A glutamate sits beside a leucine in one loop of the target, its negative charge next to a greasy side chain. The target is a PD(D/E)XK endonuclease domain-containing protein from Natrialbaceae, possibly just one domain of it, and the binder is a nanobody. All structures and binding effects here are computed, and none is measured.

Target sequence: MPSHKSNKFGTAVEKRVVDKYRLELSRSPWHDALMQNGKPVEIKSTRLEHADGEAGNFKIYEKYHRKLRRHDGYYVFGVYRPSPFKILKLKRKHSSQLPRLSWHGGGSHRGTQQAKVSIGAIF

Starting nanobody: QVQLVESGGGLVQTGGSLRLSCAASGRTDSIKVMGWFRQAPGKEREFVSSINLVFGVTFYANSVKGRFTISRDNAKNTVYLQMNSLKAEDTAVYYCAASNSVNIGGRRAKYFKYWGQGTQVTVSS

Predicted starting complex, target first:
């Protein structure tokens, strides 16, 4: 499930991504938007650094990732600084071009496994 | 596989300025963060400043904000620390540090893999 809807920073990143890549919002459990050619897009964001000093990471859910792959979809990854708020960098990647994912239990997503992807693995 | 060499330390009067340089060599294309730490006699090493080379974000310890400026010259793989309005409390050995990880809790020494030998800065009244 996309988690960026749960806070203002994720919403701001989503808006910037939609504008930059000229996407159409089209929400489902496994994607957030469509490209103009109809390809699905999942938008993931994280802060560069949490308040405790630990780095942010992206969470990818296995069942949604597999669906995105089957539909030749893309991710757009965003990194932001919360205070003062600034979107630091965005990167679009085809779903087949992610680094090797290590699947683990889903935490609050009991119906799927998840992978944590470091900022360095994307950027 | 990465070597860091500091320069620019020395003796300076209170209120003066120094510019430290840190030149990186070796596998410099892997460096994502560079920064400065310092250690005064009898004290633990403390964070001074850092720059994330991927995102262009700088960080400063509260004790140096407004007085010190970190900058980079990507063509030379060099990072500078411009130190203005120096105080006796700034006396320390200054170490350049680098990390090949964008995981930038960039203010904690444990995130830095490569370290220089240090350059002495002495601020006298």
């Amino acid at each position: 499930m996309p988690s960026h809807k749960s806070n203002k920073f994720g919403t701001a990143v989503e808006k910037r991504v939609v504008d930059k890549y000229r996407l159409e919002l089209s929400r489902s459990p496994w994607h957030d938007a469509l490209m103009q050619n109809g390809k699905p897009v999942e938008i993931k964001s994280t802060r560069l650094e949490h308040a405790d000093g630990e780095a942010g990471n992206f969470k990818i859910y296995e069942k949604y990732h597999r669906k995105l792959r089957r539909h030749d979809g893309y991710y757009v990854f965003g990194v932001y600084r919360p205070s003062p708020f600034k979107i630091l960098k965005l990167k679009r990647k085809h779903s087949s071009q992610l680094p090797r994912l290590s699947w683990h239990g889903g935490g609050s997503h009991r119906g799927t496994q998840q992978a944590k992807v470091s900022i360095g693995a994307i950027f | 596989q990465v070597q860091l060499v500091e320069s620019g330390g020395g003796l300076v009067q209170t209120g003066g300025s120094l510019r430290l340089s840190c030149a990186a060599s070796g596998r410099t294309d892997s460096i994502k963060v560079m920064g400065w730490f310092r250690q005064a006699p009898g004290k633990e090493r403390e964070f001074v400043s850092s720059i994330n080379l991927v995102f262009g974000v700088t960080f400063y310890a509260n004790s140096v904000k407004g007085r010190f400026t970190i900058s980079r010259d990507n063509a030379k793989n060099t990072v500078y620390l411009q130190m203005n309005s120096l105080k006796a409390e700034d006396t320390a050995v200054y170490y350049c540090a680098a990390s090949n990880s964008v995981n930038i809790g960039g203010r904690r020494a444990k995130y830095f893999k490569y370290w220089g030998q240090g350059t002495q800065v002495t601020v006298s009244s």

Residues are numbered sequentially along each chain, not by an antibody scheme. Each design makes swaps in the template, the best nanobody so far. The first template is the starting sequence, which has no reliably predicted position on the target.

Can you tell whether F55T+K110H is predicted to bind less or more avidly than the template? Less avidly. The swaps remove an aromatic ring from CDR2 and a lysine from CDR3. Neither version docks convincingly, so contacts cannot explain the drop, and the template stays.

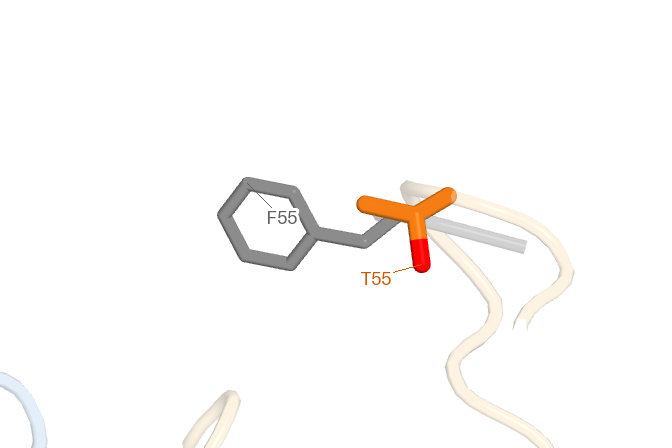
F55T, with the old binder laid onto the new pose and no target residue near enough to draw; close-ups show old side chains in gray, new ones in orange and target residues in blue. Dashes in these pictures mark polar contacts in a single prediction; a bond that most other predictions lack is treated as absent in the text.

Is V102L a predicted upgrade? Yes, an upgrade, and it becomes the template. The nanobody now takes a defined position, with L102 of CDR3 resting against the target's helix residue G120. Glycine leaves room for a neighbor to approach, and leucine probably reaches that surface better than the shorter valine.

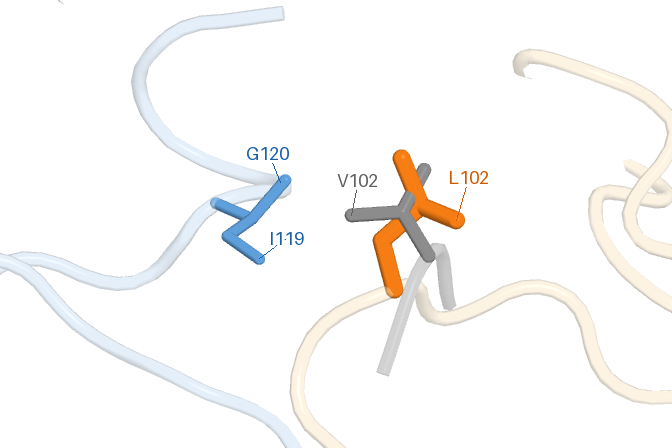
V102L beside target I119 and G120.

Does F59Y+G105N+R108G weaken or strengthen predicted binding? Neither; it's steady, and the template stays. Binder position 59 trades contact with target L48 for a hydrogen bond to E49. Binder N105 lies against target E54 and A55, which glycine only grazed, and L102 gains target F123. However, removing R108 costs a hydrogen bond to the target's D52 backbone, and other CDR3 contacts with E49 and S118 disappear. Gains and losses appear to cancel.

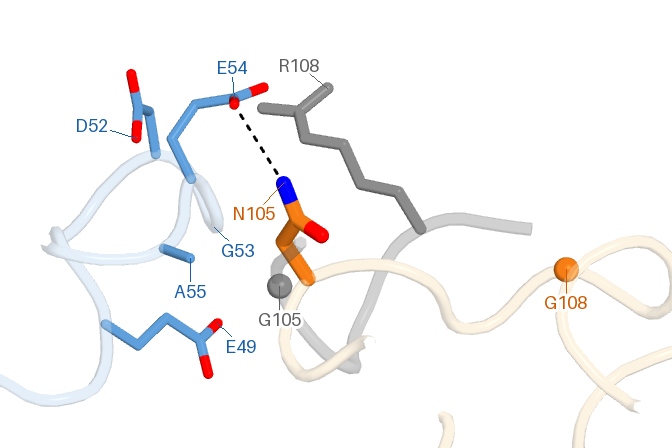
G105N and R108G with target E49 and D52 to A55.

Is F59L+G105D expected to be worse at binding than the template? Yes, far worse, so it is dropped. The model can no longer place the nanobody with confidence. Binder F59 had leaned on target L48, while G105 lay near the acidic E49 and E54. An aspartate there may be repelled, though the lost ring could also matter.

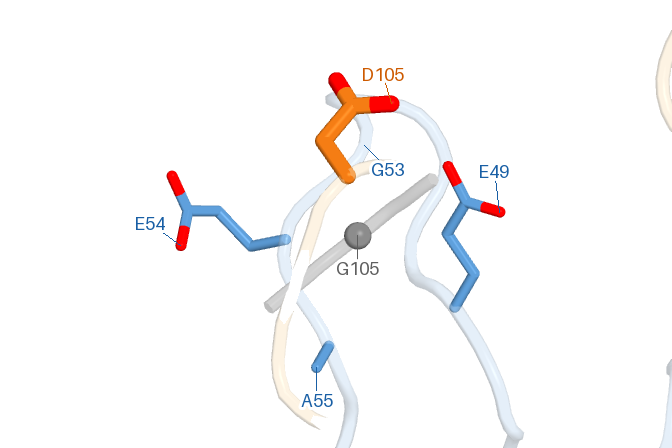
G105D with target E49, G53, E54 and A55.

Would you expect L102E+R107D to bind less or more avidly than the template? Much less avidly in the prediction, with no dependable docking, and it is discarded. Binder L102 had covered target G120, and R107 had made a salt bridge with target E49 and a hydrogen bond to the H50 backbone. One swap charges a nonpolar contact and the other puts acid against acid; either could be responsible.

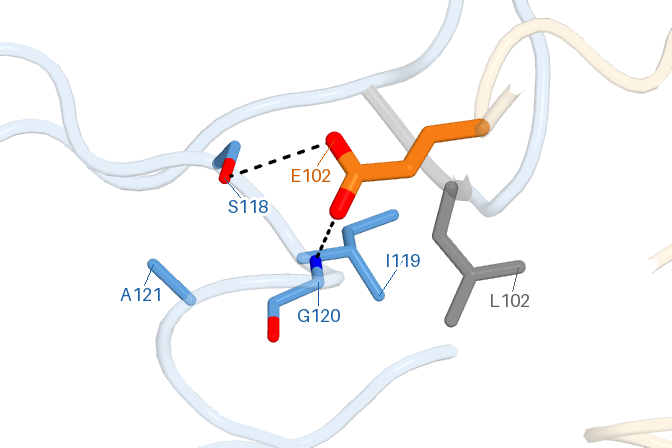
L102E with target S118 to A121.

Is F55W+I104G an upgrade in the model? No, a large downgrade, and the template stays. The binding position becomes uncertain. Binder F55 had nestled among target L48, V79, L88, K89, I119 and F123, a largely hydrophobic pocket that tryptophan may overfill. Binder I104 only brushed target A55, but glycine there could loosen CDR3.

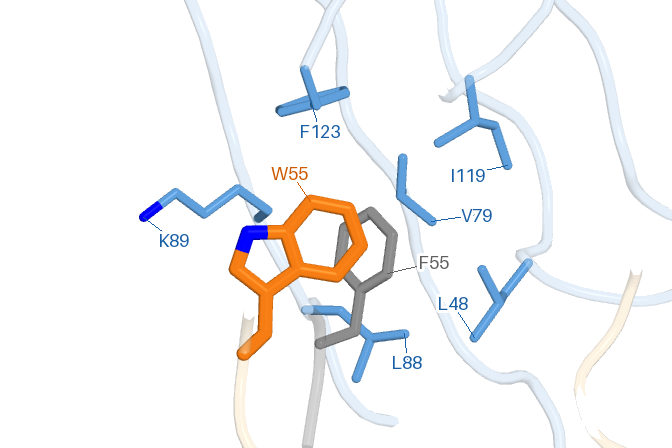
F55W among target L48, V79, L88, K89, I119 and F123.

Does N103D+G105N weaken or strengthen modelled binding? It strengthens it, and both swaps enter the template. Binder D103 keeps asparagine's hydrogen bonds to target S118 and the G120 backbone, and adds the I119 backbone. A carboxylate suits the exposed NH groups at the start of a helix. Binder N105, unlike glycine, bonds to the target's D52 backbone and sits against G53. The pair seems to outweigh the contacts that binder G106 and R107 lose with target E49 and H50.

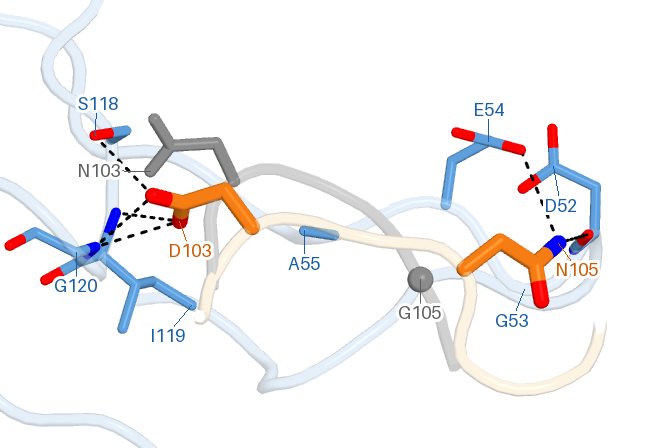
N103D and G105N with target D52 to A55 and S118 to G120.

Is V54L+Y111V predicted to be worse at binding than the template? Yes, it is worse, and is set aside. Binder L54 meets target K89 more fully than valine did, while position 111 loses its faint touch on target E54. These small changes do not readily explain the decline.

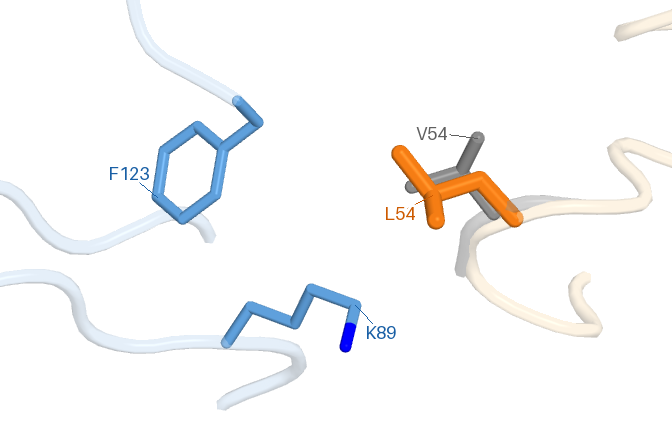
V54L near target K89 and F123.

Is F55L+I104G computed to bind less or more avidly than the template? Far less avidly, so the template stays. No trustworthy arrangement remains. Leucine may underfill the target pocket that binder F55 occupied, while I104 had only skimmed target G53. Yet both the larger and the smaller replacement for F55 come with I104G, so that shared swap could account for both losses.

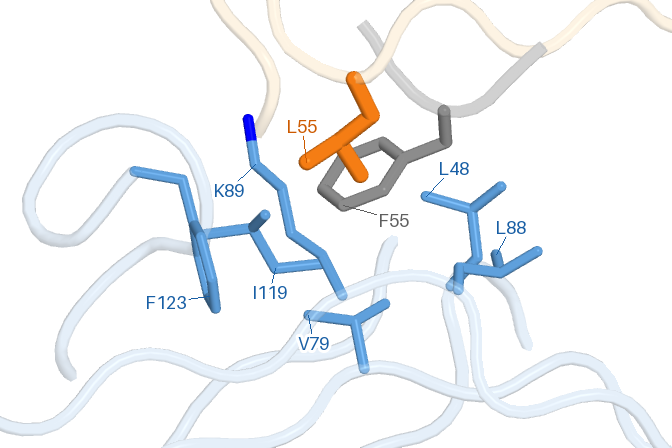
F55L among target L48, V79, L88, K89, I119 and F123.

Is V57Q+F59Y a predicted upgrade? No, more of a sidegrade, and it is not kept. Binder Q57 retains valine's contacts with target L48 and L88 and adds a hydrogen bond to R81. Binder Y59 rests on target E49 as phenylalanine did. Meanwhile, binder N105 loses its bond to target D52, perhaps offsetting the gain.

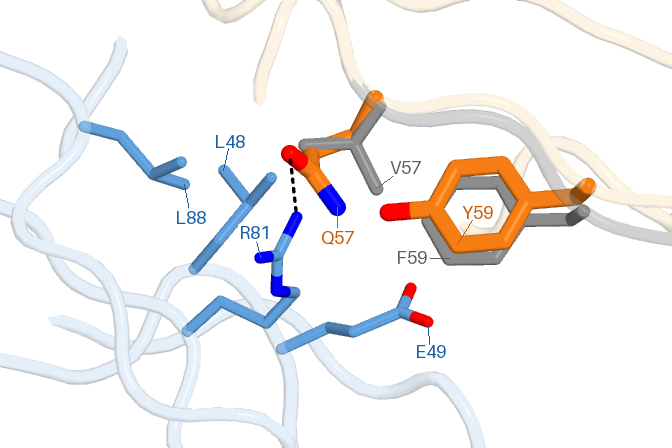
V57Q and F59Y with target L48, E49, R81 and L88.

Does N52V+F59M+D103P weaken or strengthen predicted binding? It weakens it greatly, and is discarded. The nanobody shifts, with its positions 52 and 59 leaving target L48 and E49. Proline cannot reproduce binder D103's hydrogen bonds to target S118, I119 and G120, and merely grazes G53. Binder L102, N105 and R107 also lose contacts. Loss of the aspartate is a plausible cause, though it is not isolated here.

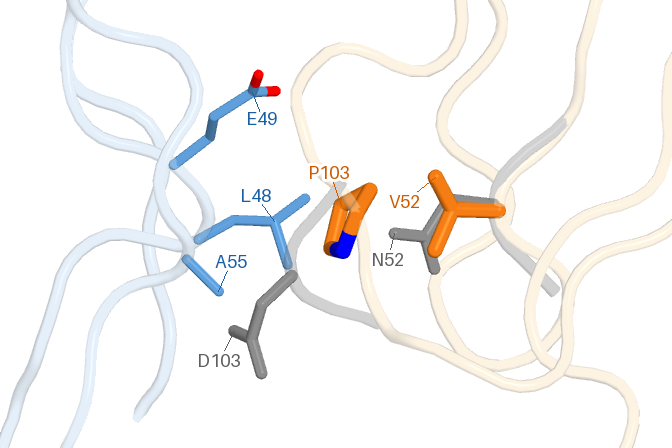
D103P and N52V with target L48, E49 and A55, the old binder laid onto the new pose.

Is D103E worse at binding than the template, as modelled? Yes, far worse, and D103 stays. The docking becomes unreliable although the charge is unchanged. Glutamate's extra carbon probably carries it past the spot where aspartate bonds to target S118, I119 and G120. Asparagine also fitted there, suggesting that length matters more than charge.

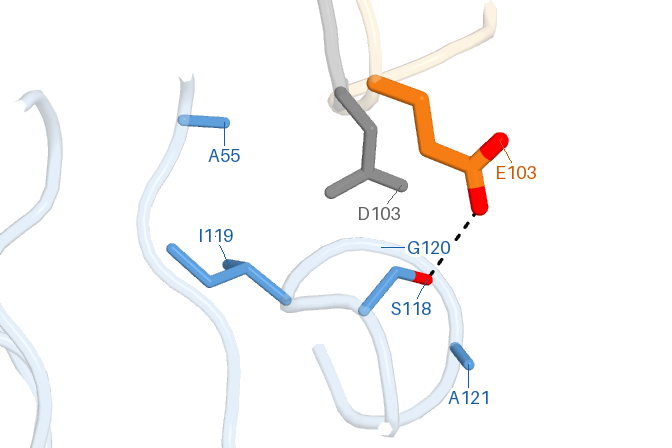
D103E with target A55 and S118 to A121.

Can you say whether R107N is predicted to bind less or more avidly than the template? Much less avidly, so the arginine stays. Binder R107 had formed a salt bridge with target E49, and without it the model finds no secure placement. Asparagine, like the earlier aspartate, lacks the reach and positive charge that seem to suit this acidic loop.

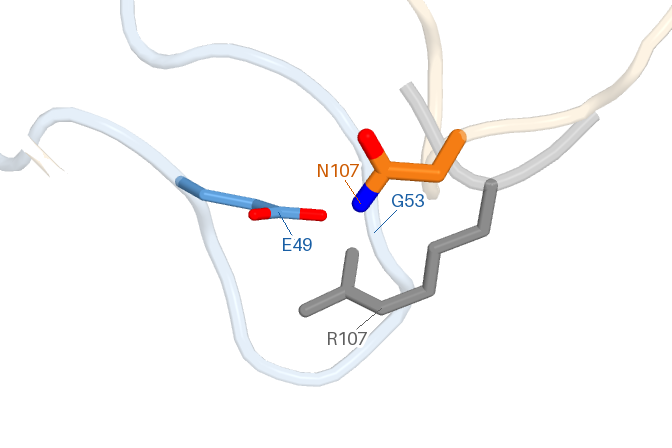
R107N near target E49 and G53.

Is G106R+R108K an upgrade by prediction? Yes, an upgrade, and the new template. Neither binder position had a lasting contact before. Now R106 takes over the salt bridge to target E49, and K108 lightly touches target E54. Binder R107 instead bonds to the target's A51 backbone and lies against G53, while F59 leaves E49. Engaging more of the loop may explain the gain.

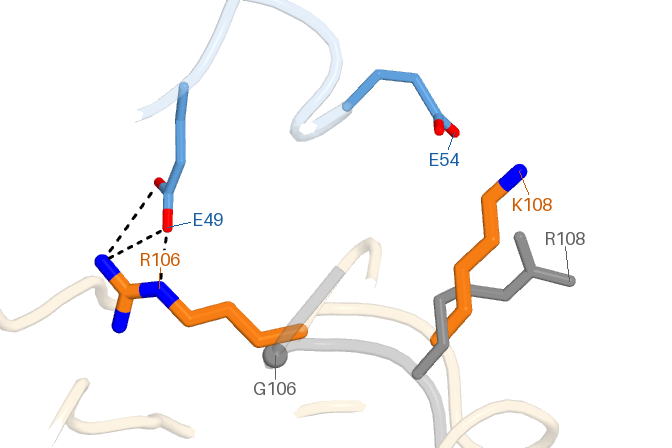
G106R and R108K with target E49 and E54.

Does S99I weaken or strengthen computed binding? It weakens it, and is dropped. Neither residue at this CDR3 position holds a contact with the target, and binder R107 even regains its salt bridge to target E49. The contacts do not explain the result; the bulkier side chain might disturb CDR3 itself.

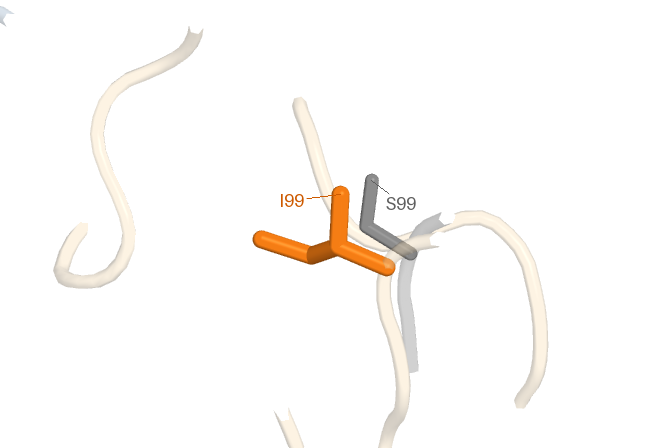
S99I, with no target residue near enough to draw.

Is V33I+M34V+G56D expected to be worse at binding than the template? No, it is predicted to be better, and all three swaps are kept. None of these CDR1 and CDR2 positions steadily touches the target, before or after. Elsewhere, the backbone of binder V54 gains a hydrogen bond to target K89, and F59 returns to target E49. The benefit is probably indirect, through loop shape.

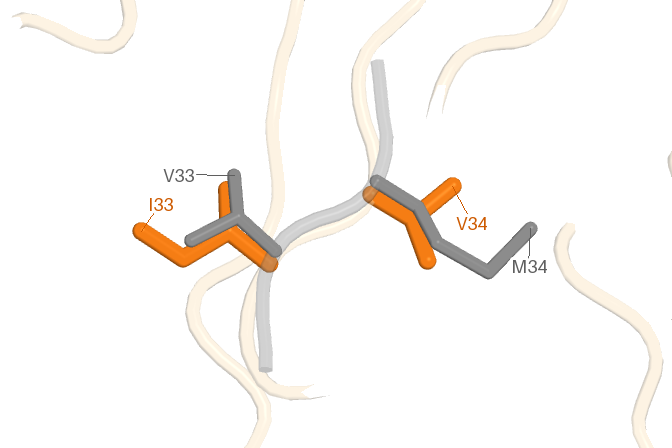
V33I and M34V, with no target residue near enough to draw.

Does the model have V57A+R106T binding less or more avidly than the template? More avidly, and it becomes the template. Alanine loosens binder position 57's contact with target L48 and L88, and V54 loses its bond to K89. Binder T106 replaces the salt bridge to target E49 with a hydrogen bond and pairs backbone to backbone with G53. Binder I104 pairs likewise with target A55, and N52 settles against L48. The smaller side chains may let the loops sit closer.

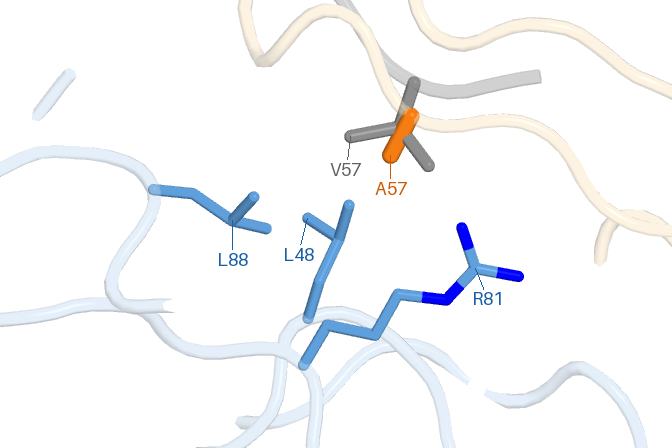
V57A with target L48, R81 and L88.

Is F59R a predicted upgrade? No, a downgrade, so F59 stays. Arginine forms a salt bridge with target E49 but gives up the ring's contact with L48. Binder N52 also leaves L48, I104 unpairs from target A55, and T106 loses its bond to E49. The new charge pair apparently costs more than it supplies.

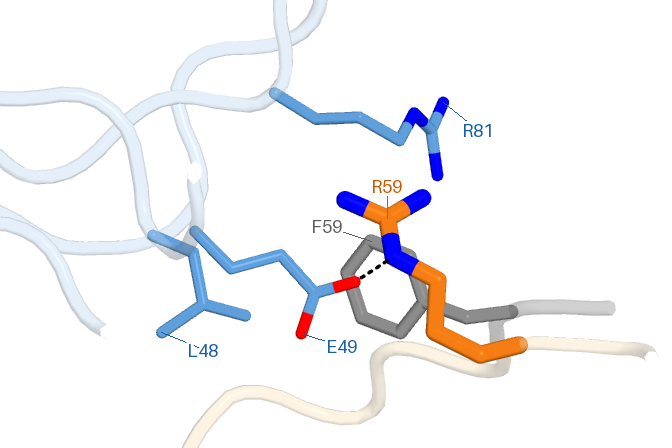
F59R with target L48, E49 and R81.

The best design overall carries V33I+M34V+G56D+V57A+V102L+N103D+G105N+G106T+R108K. It is predicted to bind far better than the start, with a confidently modelled interface.

Final nanobody: QVQLVESGGGLVQTGGSLRLSCAASGRTDSIKIVGWFRQAPGKEREFVSSINLVFDATFYANSVKGRFTISRDNAKNTVYLQMNSLKAEDTAVYYCAASNSLDINTRKAKYFKYWGQGTQVTVSS

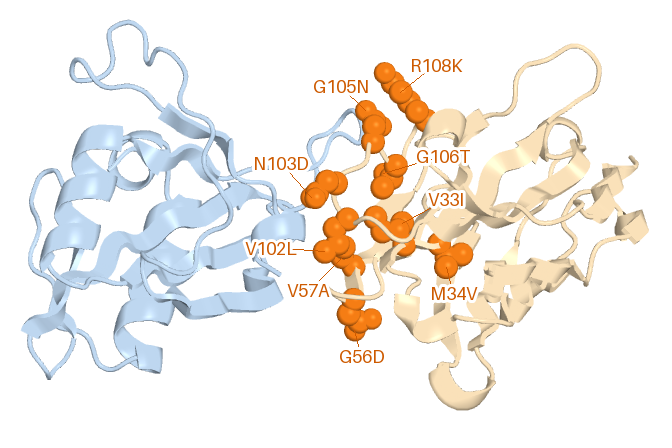
The final complex, with the target pale blue, the binder pale orange and side chains that differ from the start as orange spheres.

For this target, the predictions favor a hydrophobic anchor in CDR2. Binder F55 fills the pocket of target L48, V79, L88, K89, I119 and F123, although its replacements are never tested alone. Binder N52 and an aromatic ring at 59 add cover over L48. At the target's helix, they favor leucine at binder 102 against G120 and a short hydrogen-bond acceptor at 103, with aspartate in the best design.

Along the target's loop from E49 to A55, they favor close hydrogen bonding from the backbone of I104 and from the neutral, polar N105 and T106, with R107 lying over D52 and G53. They disfavor lengthening D103, replacing R107 with a short side chain and adding bulk at 99. Acids at 102, 105 or 107, proline at 103 and glycine at 104 are also suspect, though each comes with other swaps. A salt bridge to target E49 is not worth pursuing at the expense of the surrounding fit.